# A minibinder on the surface of DsrE

The surface we are looking at belongs to the sulfur reduction protein DsrE from Streptomycetaceae. Helices and strands meet here in a patch of leucines, valines and alanines, with several charged side chains among them. An 81-residue minibinder covers it, using its third and fourth helices and the loop between them.

Here is the target: MAGRSHVMVESQAVWGKPTAGEFLREALSLAEAGDRVILYLVEDGVFAACSDAIPELARLVELGSEVWADDLSLTHRALVAARVVPYVRVTGAAALDGAVRRADGRVVLH

And here is the starting binder: PLSKEELLKEIAKGIEEFKEKKLSEEEFDELLEKLYEKLKDLPKEEAINRVVEAFNKLEGPNESASIFWLKLALKVNRENQ

Predicted complex (target, then binder):
């Protein structure tokens, strides 16, 4: 029985806010329950895409979910694509819009 | 107070203006603030749902319109109760 698909948008840096860590663990909880999550990193959230010290992101992808990073947010922060960890997909707002339209679970922003 | 249908029309109108014009940064921010003012008195979850519904009902999304909806949704998420 297939789980639901969710879109979760993270706009804050994981290291700076306890609630950002909780949001990521909520994404993991959904994935562990058999659902699919697209975790979209935007604004300061894209700093997580450039760190290999956040095992929860890699684990989310290992469970069959996805982590996307907003290309404009990376550019605005001078974070080049080579800095992005390999399991994160760099994409943009149009792709996010498509994911939101396809989602049959939750659309949540932090 | 705007009804749900009136709010959806205003959001759609703002998106069409964005698609038709190449807006300056200031014009983009003014349009964003104008639409946010119409959502600011709604509970956070309700305001986000209306933004999502409005964008889901528009045909032919483009990168500019998607950027606009994303910024509007983030502003609502940060500022509404």

Every structure, and every gain, loss or lack of change, is a computational estimate rather than a measurement. We compare each mutant with the working design, the best binder up to that point.

## The loop and the charges of helix 4

We begin in the binder's loop with P61I, and predicted binding is essentially unchanged. Pro61 only grazes target Asp97 and Arg101. Isoleucine rests against Arg101, and binder Phe55 picks up a contact with Asp97, but the added packing brings no clear benefit. We keep the proline.

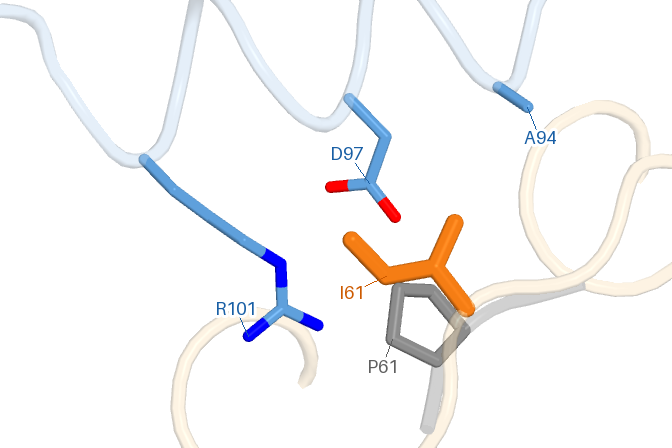
P61I near target Ala94, Asp97 and Arg101, with the old side chain in gray, the new one in orange and target residues in blue. Throughout, dashed lines are the polar contacts of just the one model drawn; the discussion ignores those that don't recur across predictions.

On helix 4, E63K/W69Y is predicted to impair binding severely. Binder Glu63 hydrogen-bonds to the backbone of target Ala93 and Ala94, although it lies near the like charge of target Asp71. Binder Trp69 covers target Leu96, Asp97 and Val100. The mutant cannot be placed reliably, and we cannot divide the blame between the swaps.

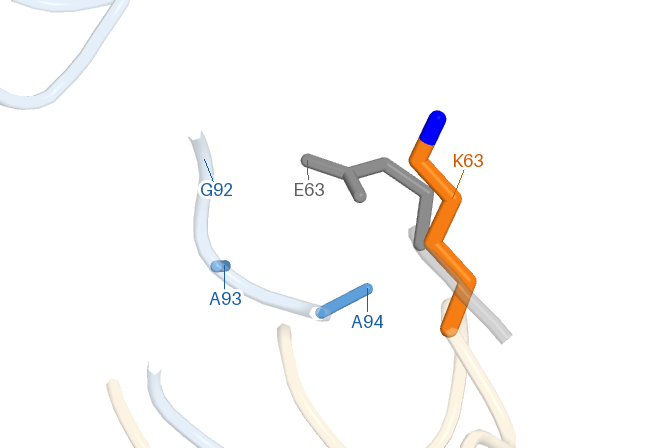
E63K overlaid on the working design's pose, beside target Gly92, Ala93 and Ala94.

Farther along that helix, R78H gives a large predicted loss. Arg78 forms a salt bridge with target Glu43. Histidine is shorter and mostly uncharged, so it probably cannot maintain that pairing, and no convincing complex emerges.

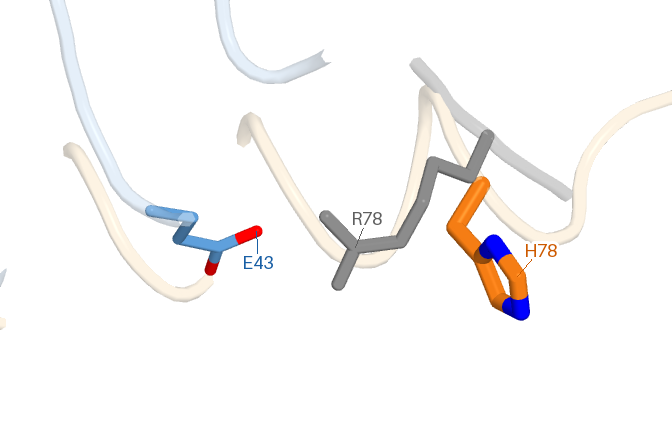
R78H overlaid on the working design's pose, beside target Glu43.

With P61Y/E63D, predicted binding is reduced. The loop receives a bulky ring, while the shorter aspartate may struggle to reach the target backbone that Glu63 bonds to. Either could matter, and the pose is too uncertain to tell us which.

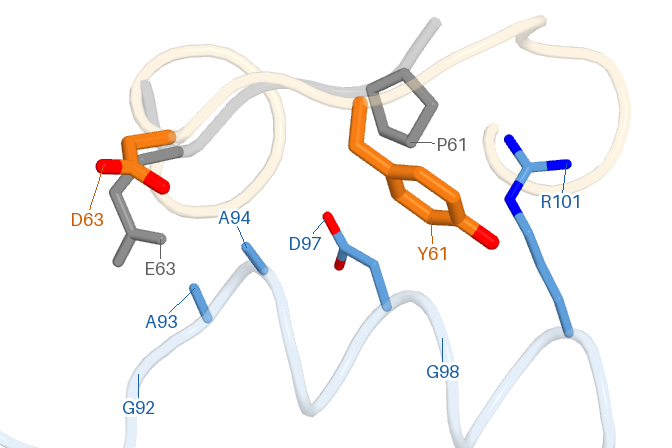
P61Y/E63D with target Ala93, Ala94, Asp97 and Arg101.

## Helix 3 and the nonpolar patch

Now take F55P, in helix 3, which is predicted to improve binding. Proline keeps the backbone hydrogen bond that phenylalanine makes to target Arg101. Binder Val52 gains packing against target Val107, and binder Ser66 against target Asp97. Meanwhile, binder Asn56 loses its backbone bond to Arg101, and binder Leu74 leaves target Leu109. Proline often disturbs a helix, so perhaps it lets this one settle differently. We carry F55P forward.

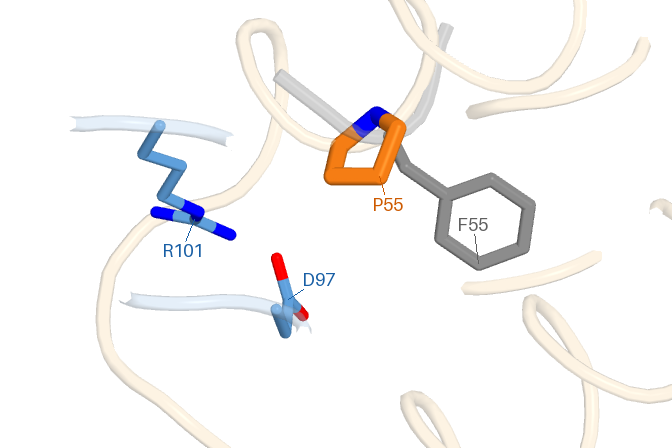
F55P beside target Asp97 and Arg101.

The L70Q mutant is expected to be a much weaker binder. Leu70, midway along helix 4, nestles against target Ala93 and Leu96, whereas glutamine yields no dependable pose. Burying a polar amide among nonpolar neighbours is the likely cost.

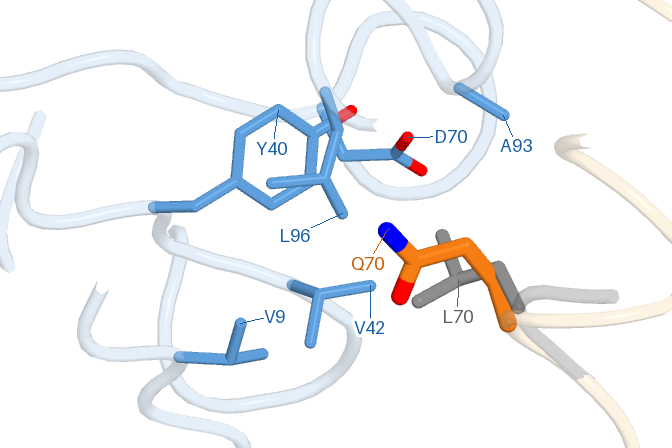
L70Q overlaid on the working design's pose, among target Tyr40, Val42, Ala93 and Leu96.

Two turns on, N77A is predicted to be strongly deleterious. Asn77 lies against target Leu109, and with alanine the binder's position becomes uncertain. A polar side chain can supply packing too, and a methyl group may be too small to replace it.

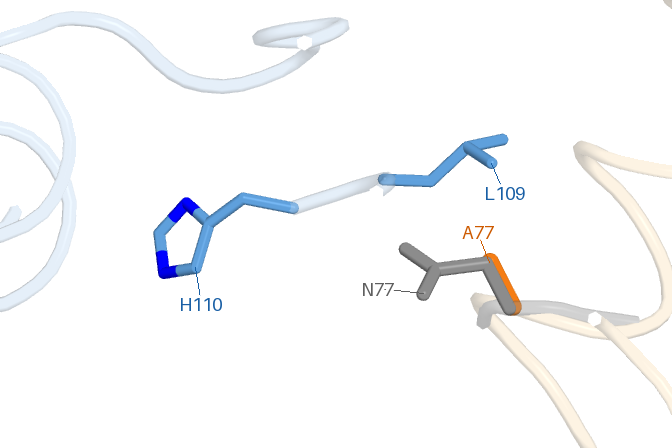
N77A overlaid on the working design's pose, near target Leu109 and His110.

Between those positions, A73W sharply reduces predicted binding. Ala73 only brushes target Leu109, but a light contact need not mean spare room. Tryptophan gives no reliable complex, plausibly because its rings crowd the interface.

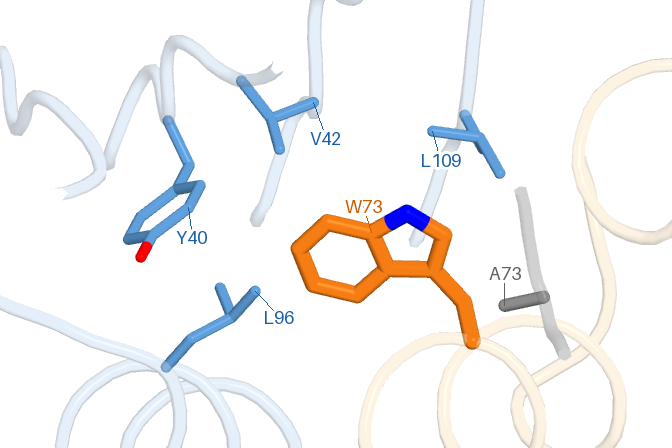
A73W among target Tyr40, Val42, Leu96 and Leu109.

## The loop and the face of helix 4

Back in the loop, L58V brings a large predicted gain. Both leucine and valine hydrogen-bond through their backbone to target Arg101. The differences appear at binder Glu63, which is no longer close to target Asp71 and gives up its bond to target Ala94. The smaller, branched valine may reshape the loop and ease the repulsion between those acids, though its own contacts do not explain the gain. L58V joins F55P in the working design.

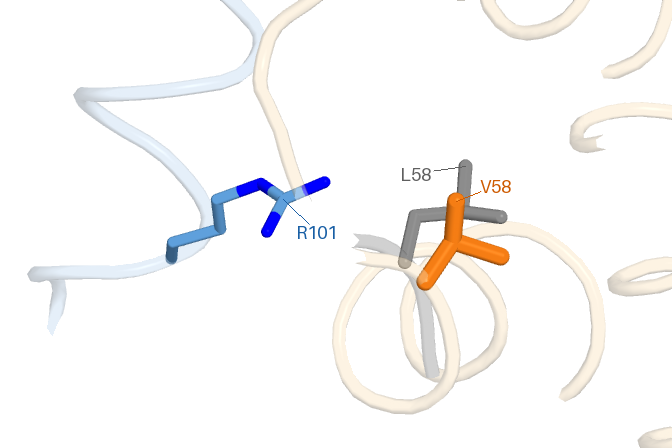
L58V beside target Arg101.

Next comes W69F, and predicted binding falls steeply. Tryptophan spans target Leu96, Asp97 and Val100, while phenylalanine holds no lasting contact. Binder Val58 also loses its bond to target Arg101, and binder Pro61 and Ser66 lose packing against target Ala94 and Asp97, respectively. The larger ring system seems to seat this whole region.

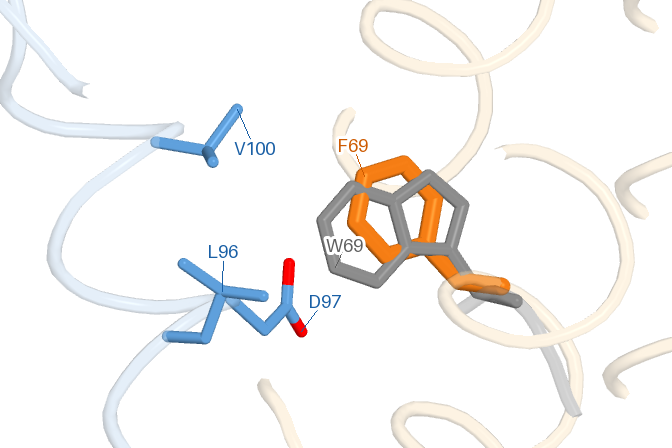
W69F with target Leu96, Asp97 and Val100.

R78F is predicted to impair binding greatly. Phenylalanine has no charge with which to replace the salt bridge to target Glu43, and the mutant finds no clear pose. Together with histidine, it suggests that a ring is a poor substitute for a long, positive side chain here.

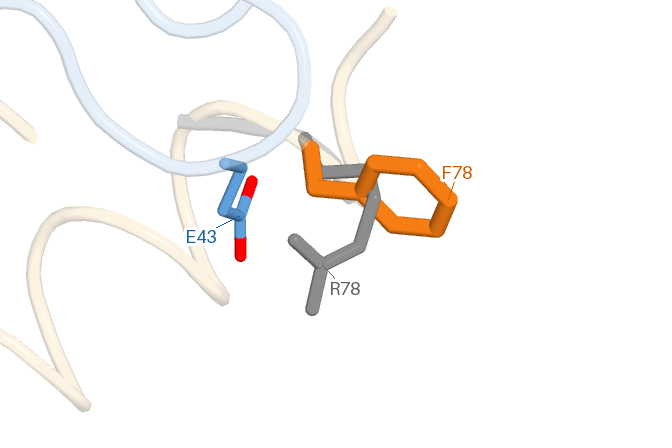
R78F overlaid on the working design's pose, beside target Glu43.

For L74H, we see a large predicted loss. Leu74, on helix 4, fits against target Val42 and Glu43. Histidine leaves the placement in doubt, perhaps because a flat, polar ring cannot reproduce leucine's fit.

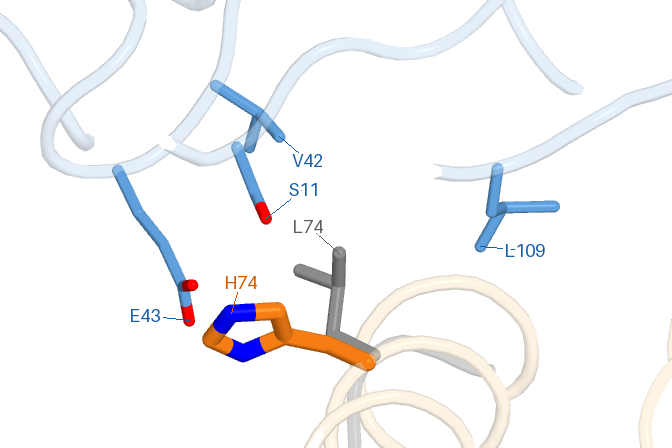
L74H overlaid on the working design's pose, near target Ser11, Val42 and Glu43.

With S66H, we expect a far weaker binder. The small Ser66 tucks against target Ala93, Ala94 and Asp97, and hydrogen-bonds to that aspartate. Histidine is probably too bulky for so close an approach, and no trustworthy pose results.

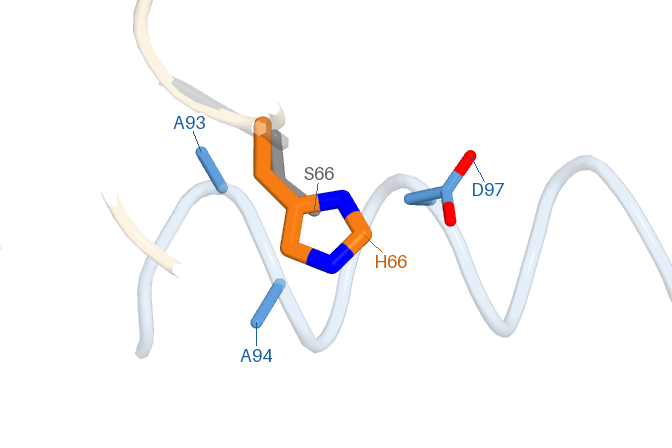
S66H beside target Ala93, Ala94 and Asp97.

The pair E63F/L74Q is predicted to be highly deleterious. Binder Glu63 now only skims target Ala93 and Ala94, while binder Leu74 sits against target Val42 and Glu43. The leucine seems to have more to lose, but this mutant has no settled pose and cannot separate the two effects.

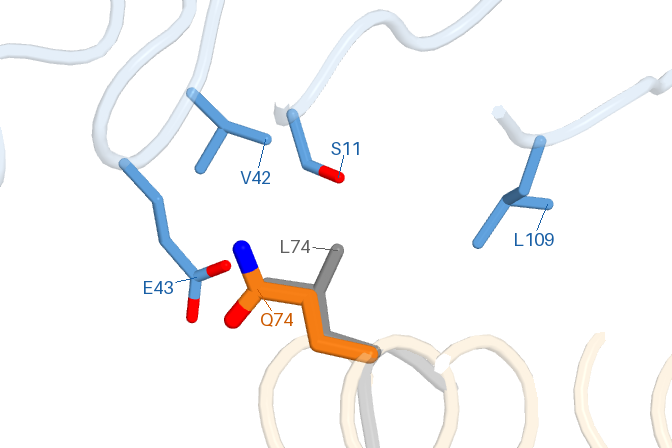
The L74Q swap of the pair, overlaid on the working design's pose near target Val42 and Glu43.

L70M exchanges one nonpolar side chain for another, and predicted binding is greatly reduced. Leucine's packing against target Ala93 and Leu96 gives way to an uncertain complex. Methionine and glutamine are both longer and more flexible than leucine, so shape appears to matter here as well as polarity.

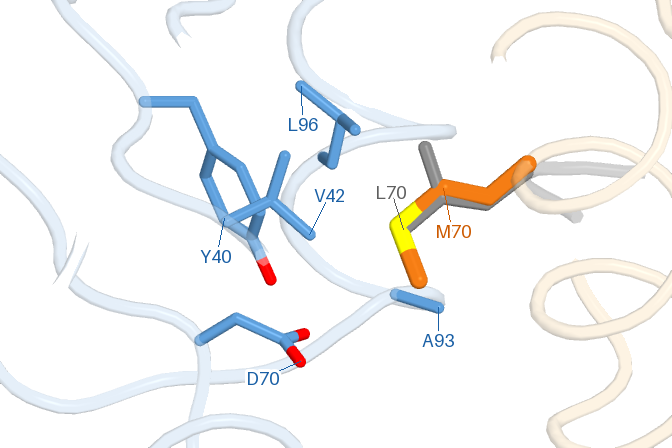
L70M among target Tyr40, Val42, Ala93 and Leu96.

On its own, L74Q gives a large predicted loss, so the earlier pair needs no contribution from E63F to fare badly. Without leucine against target Val42 and Glu43, the binder again lacks a reliable position. As with histidine, polarity is a likely problem.

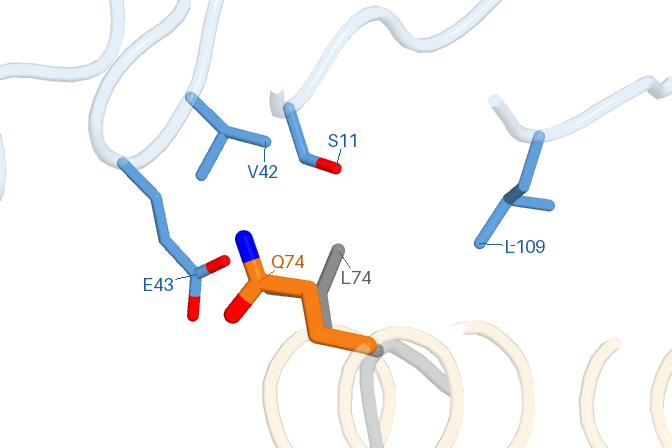
L74Q overlaid on the working design's pose, near target Val42, Glu43 and Leu109.

## Around the ends of helix 4

Just ahead of helix 4, P61K is predicted to impair binding markedly. In the current working design, Pro61 rests on target Ala94 and Asp97. Lysine makes no persistent contact, despite the nearby acid. Binder Glu63 bonds to the backbone of target Ala93 and Ala94 again, but binder Ser66 loses its packing against Asp97. Since isoleucine is neutral in the starting design, nonpolar packing may count for more here than charge.

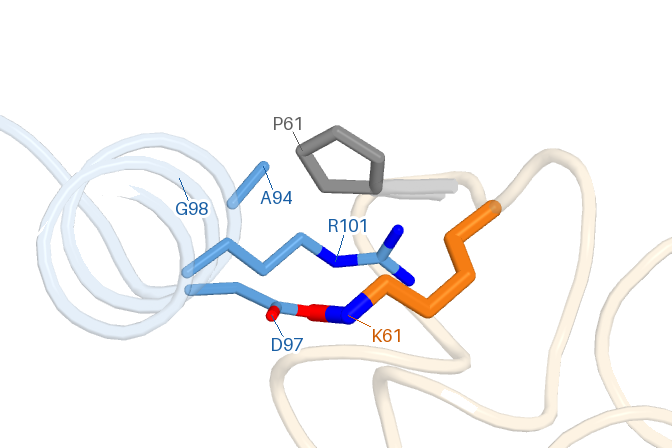
P61K near target Ala94, Asp97 and Arg101.

The F18A/E63R mutant is expected to be a much stronger binder. Position 18, in helix 1, has no stable target contact before or after. At position 63, a glutamate that hardly meets the target becomes an arginine that forms a salt bridge with target Asp71. That is an appealing explanation, but F18A could act through the binder's fold, and neither swap is tested alone. Nor does a positive charge guarantee a gain, as E63K/W69Y reminds us. We carry both F18A and E63R forward.

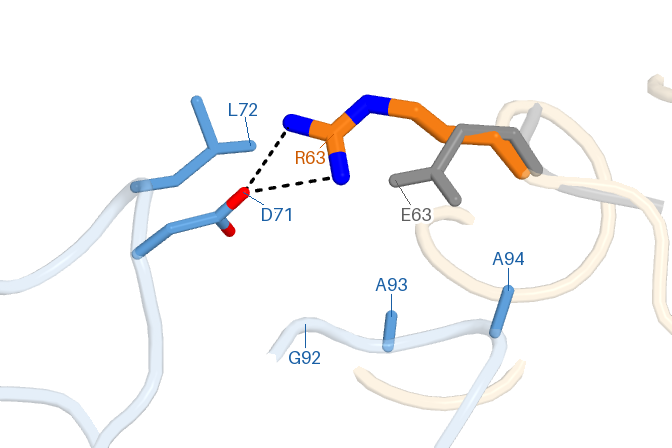
E63R with target Asp71, Leu72, Ala93 and Ala94.

Toward the other end, L74P/N77V is predicted to be severely deleterious. It replaces both the leucine against target Val42 and Glu43 and the asparagine against target Leu109, leaving no credible pose. Proline may also distort helix 4, though we cannot single out either swap.

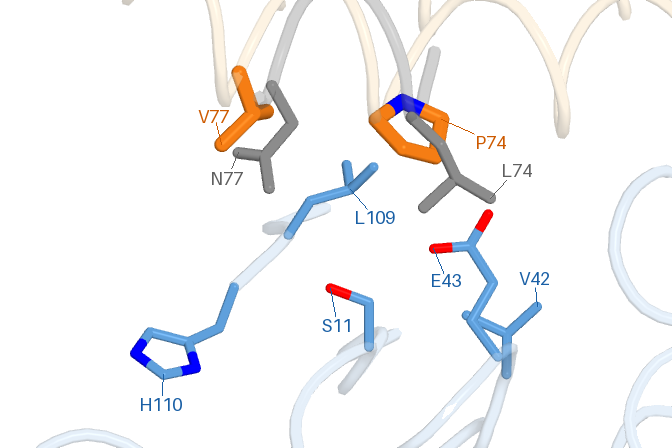
L74P/N77V overlaid on the working design's pose, near target Val42, Glu43 and Leu109.

## The whole interface

The best design carries F18A/F55P/L58V/E63R and is predicted to bind far better than the start.

Its sequence is: PLSKEELLKEIAKGIEEAKEKKLSEEEFDELLEKLYEKLKDLPKEEAINRVVEAPNKVEGPNRSASIFWLKLALKVNRENQ

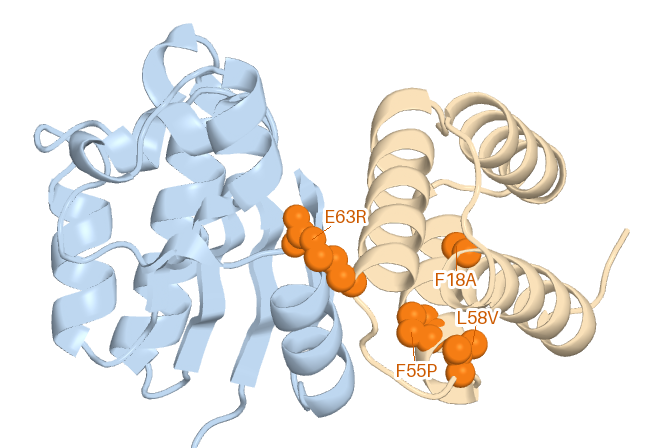
The final complex, with the target in pale blue, the binder in pale orange and the side chains that differ from the start as orange spheres.

So what does DsrE want from a binder? The predictions favor a closely fitted face on helix 4. Binder Trp69 supplies a broad ring over target Leu96, Asp97 and Val100. Leucines suit binder positions 70 and 74, the first against target Ala93 and Leu96, the second against target Val42 and Glu43. Binder Ser66 offers a small hydrogen-bonding partner to Asp97, Ala73 stays small, and Asn77 leans on target Leu109. Binder Ile48, Val52 and Ile67 add nonpolar contacts, although no mutant tests them.

Around that face, the predictions favor binder Pro55 and Val58, whose backbones bond to target Arg101, and a nonpolar residue at 61. They also favor binder Arg63 opposite target Asp71, at least together with F18A. Binder Arg78 is preferred over both rings tried, although its salt bridge to target Glu43 is not among the final design's contacts.

They argue against bulk at binder positions 66 and 73, polar replacements for the two leucines, lysine at 61, and trimming 69 or 77. Even swaps as conservative as W69F and L70M bring large predicted losses, so this surface appears to need a match in shape as well as in chemistry.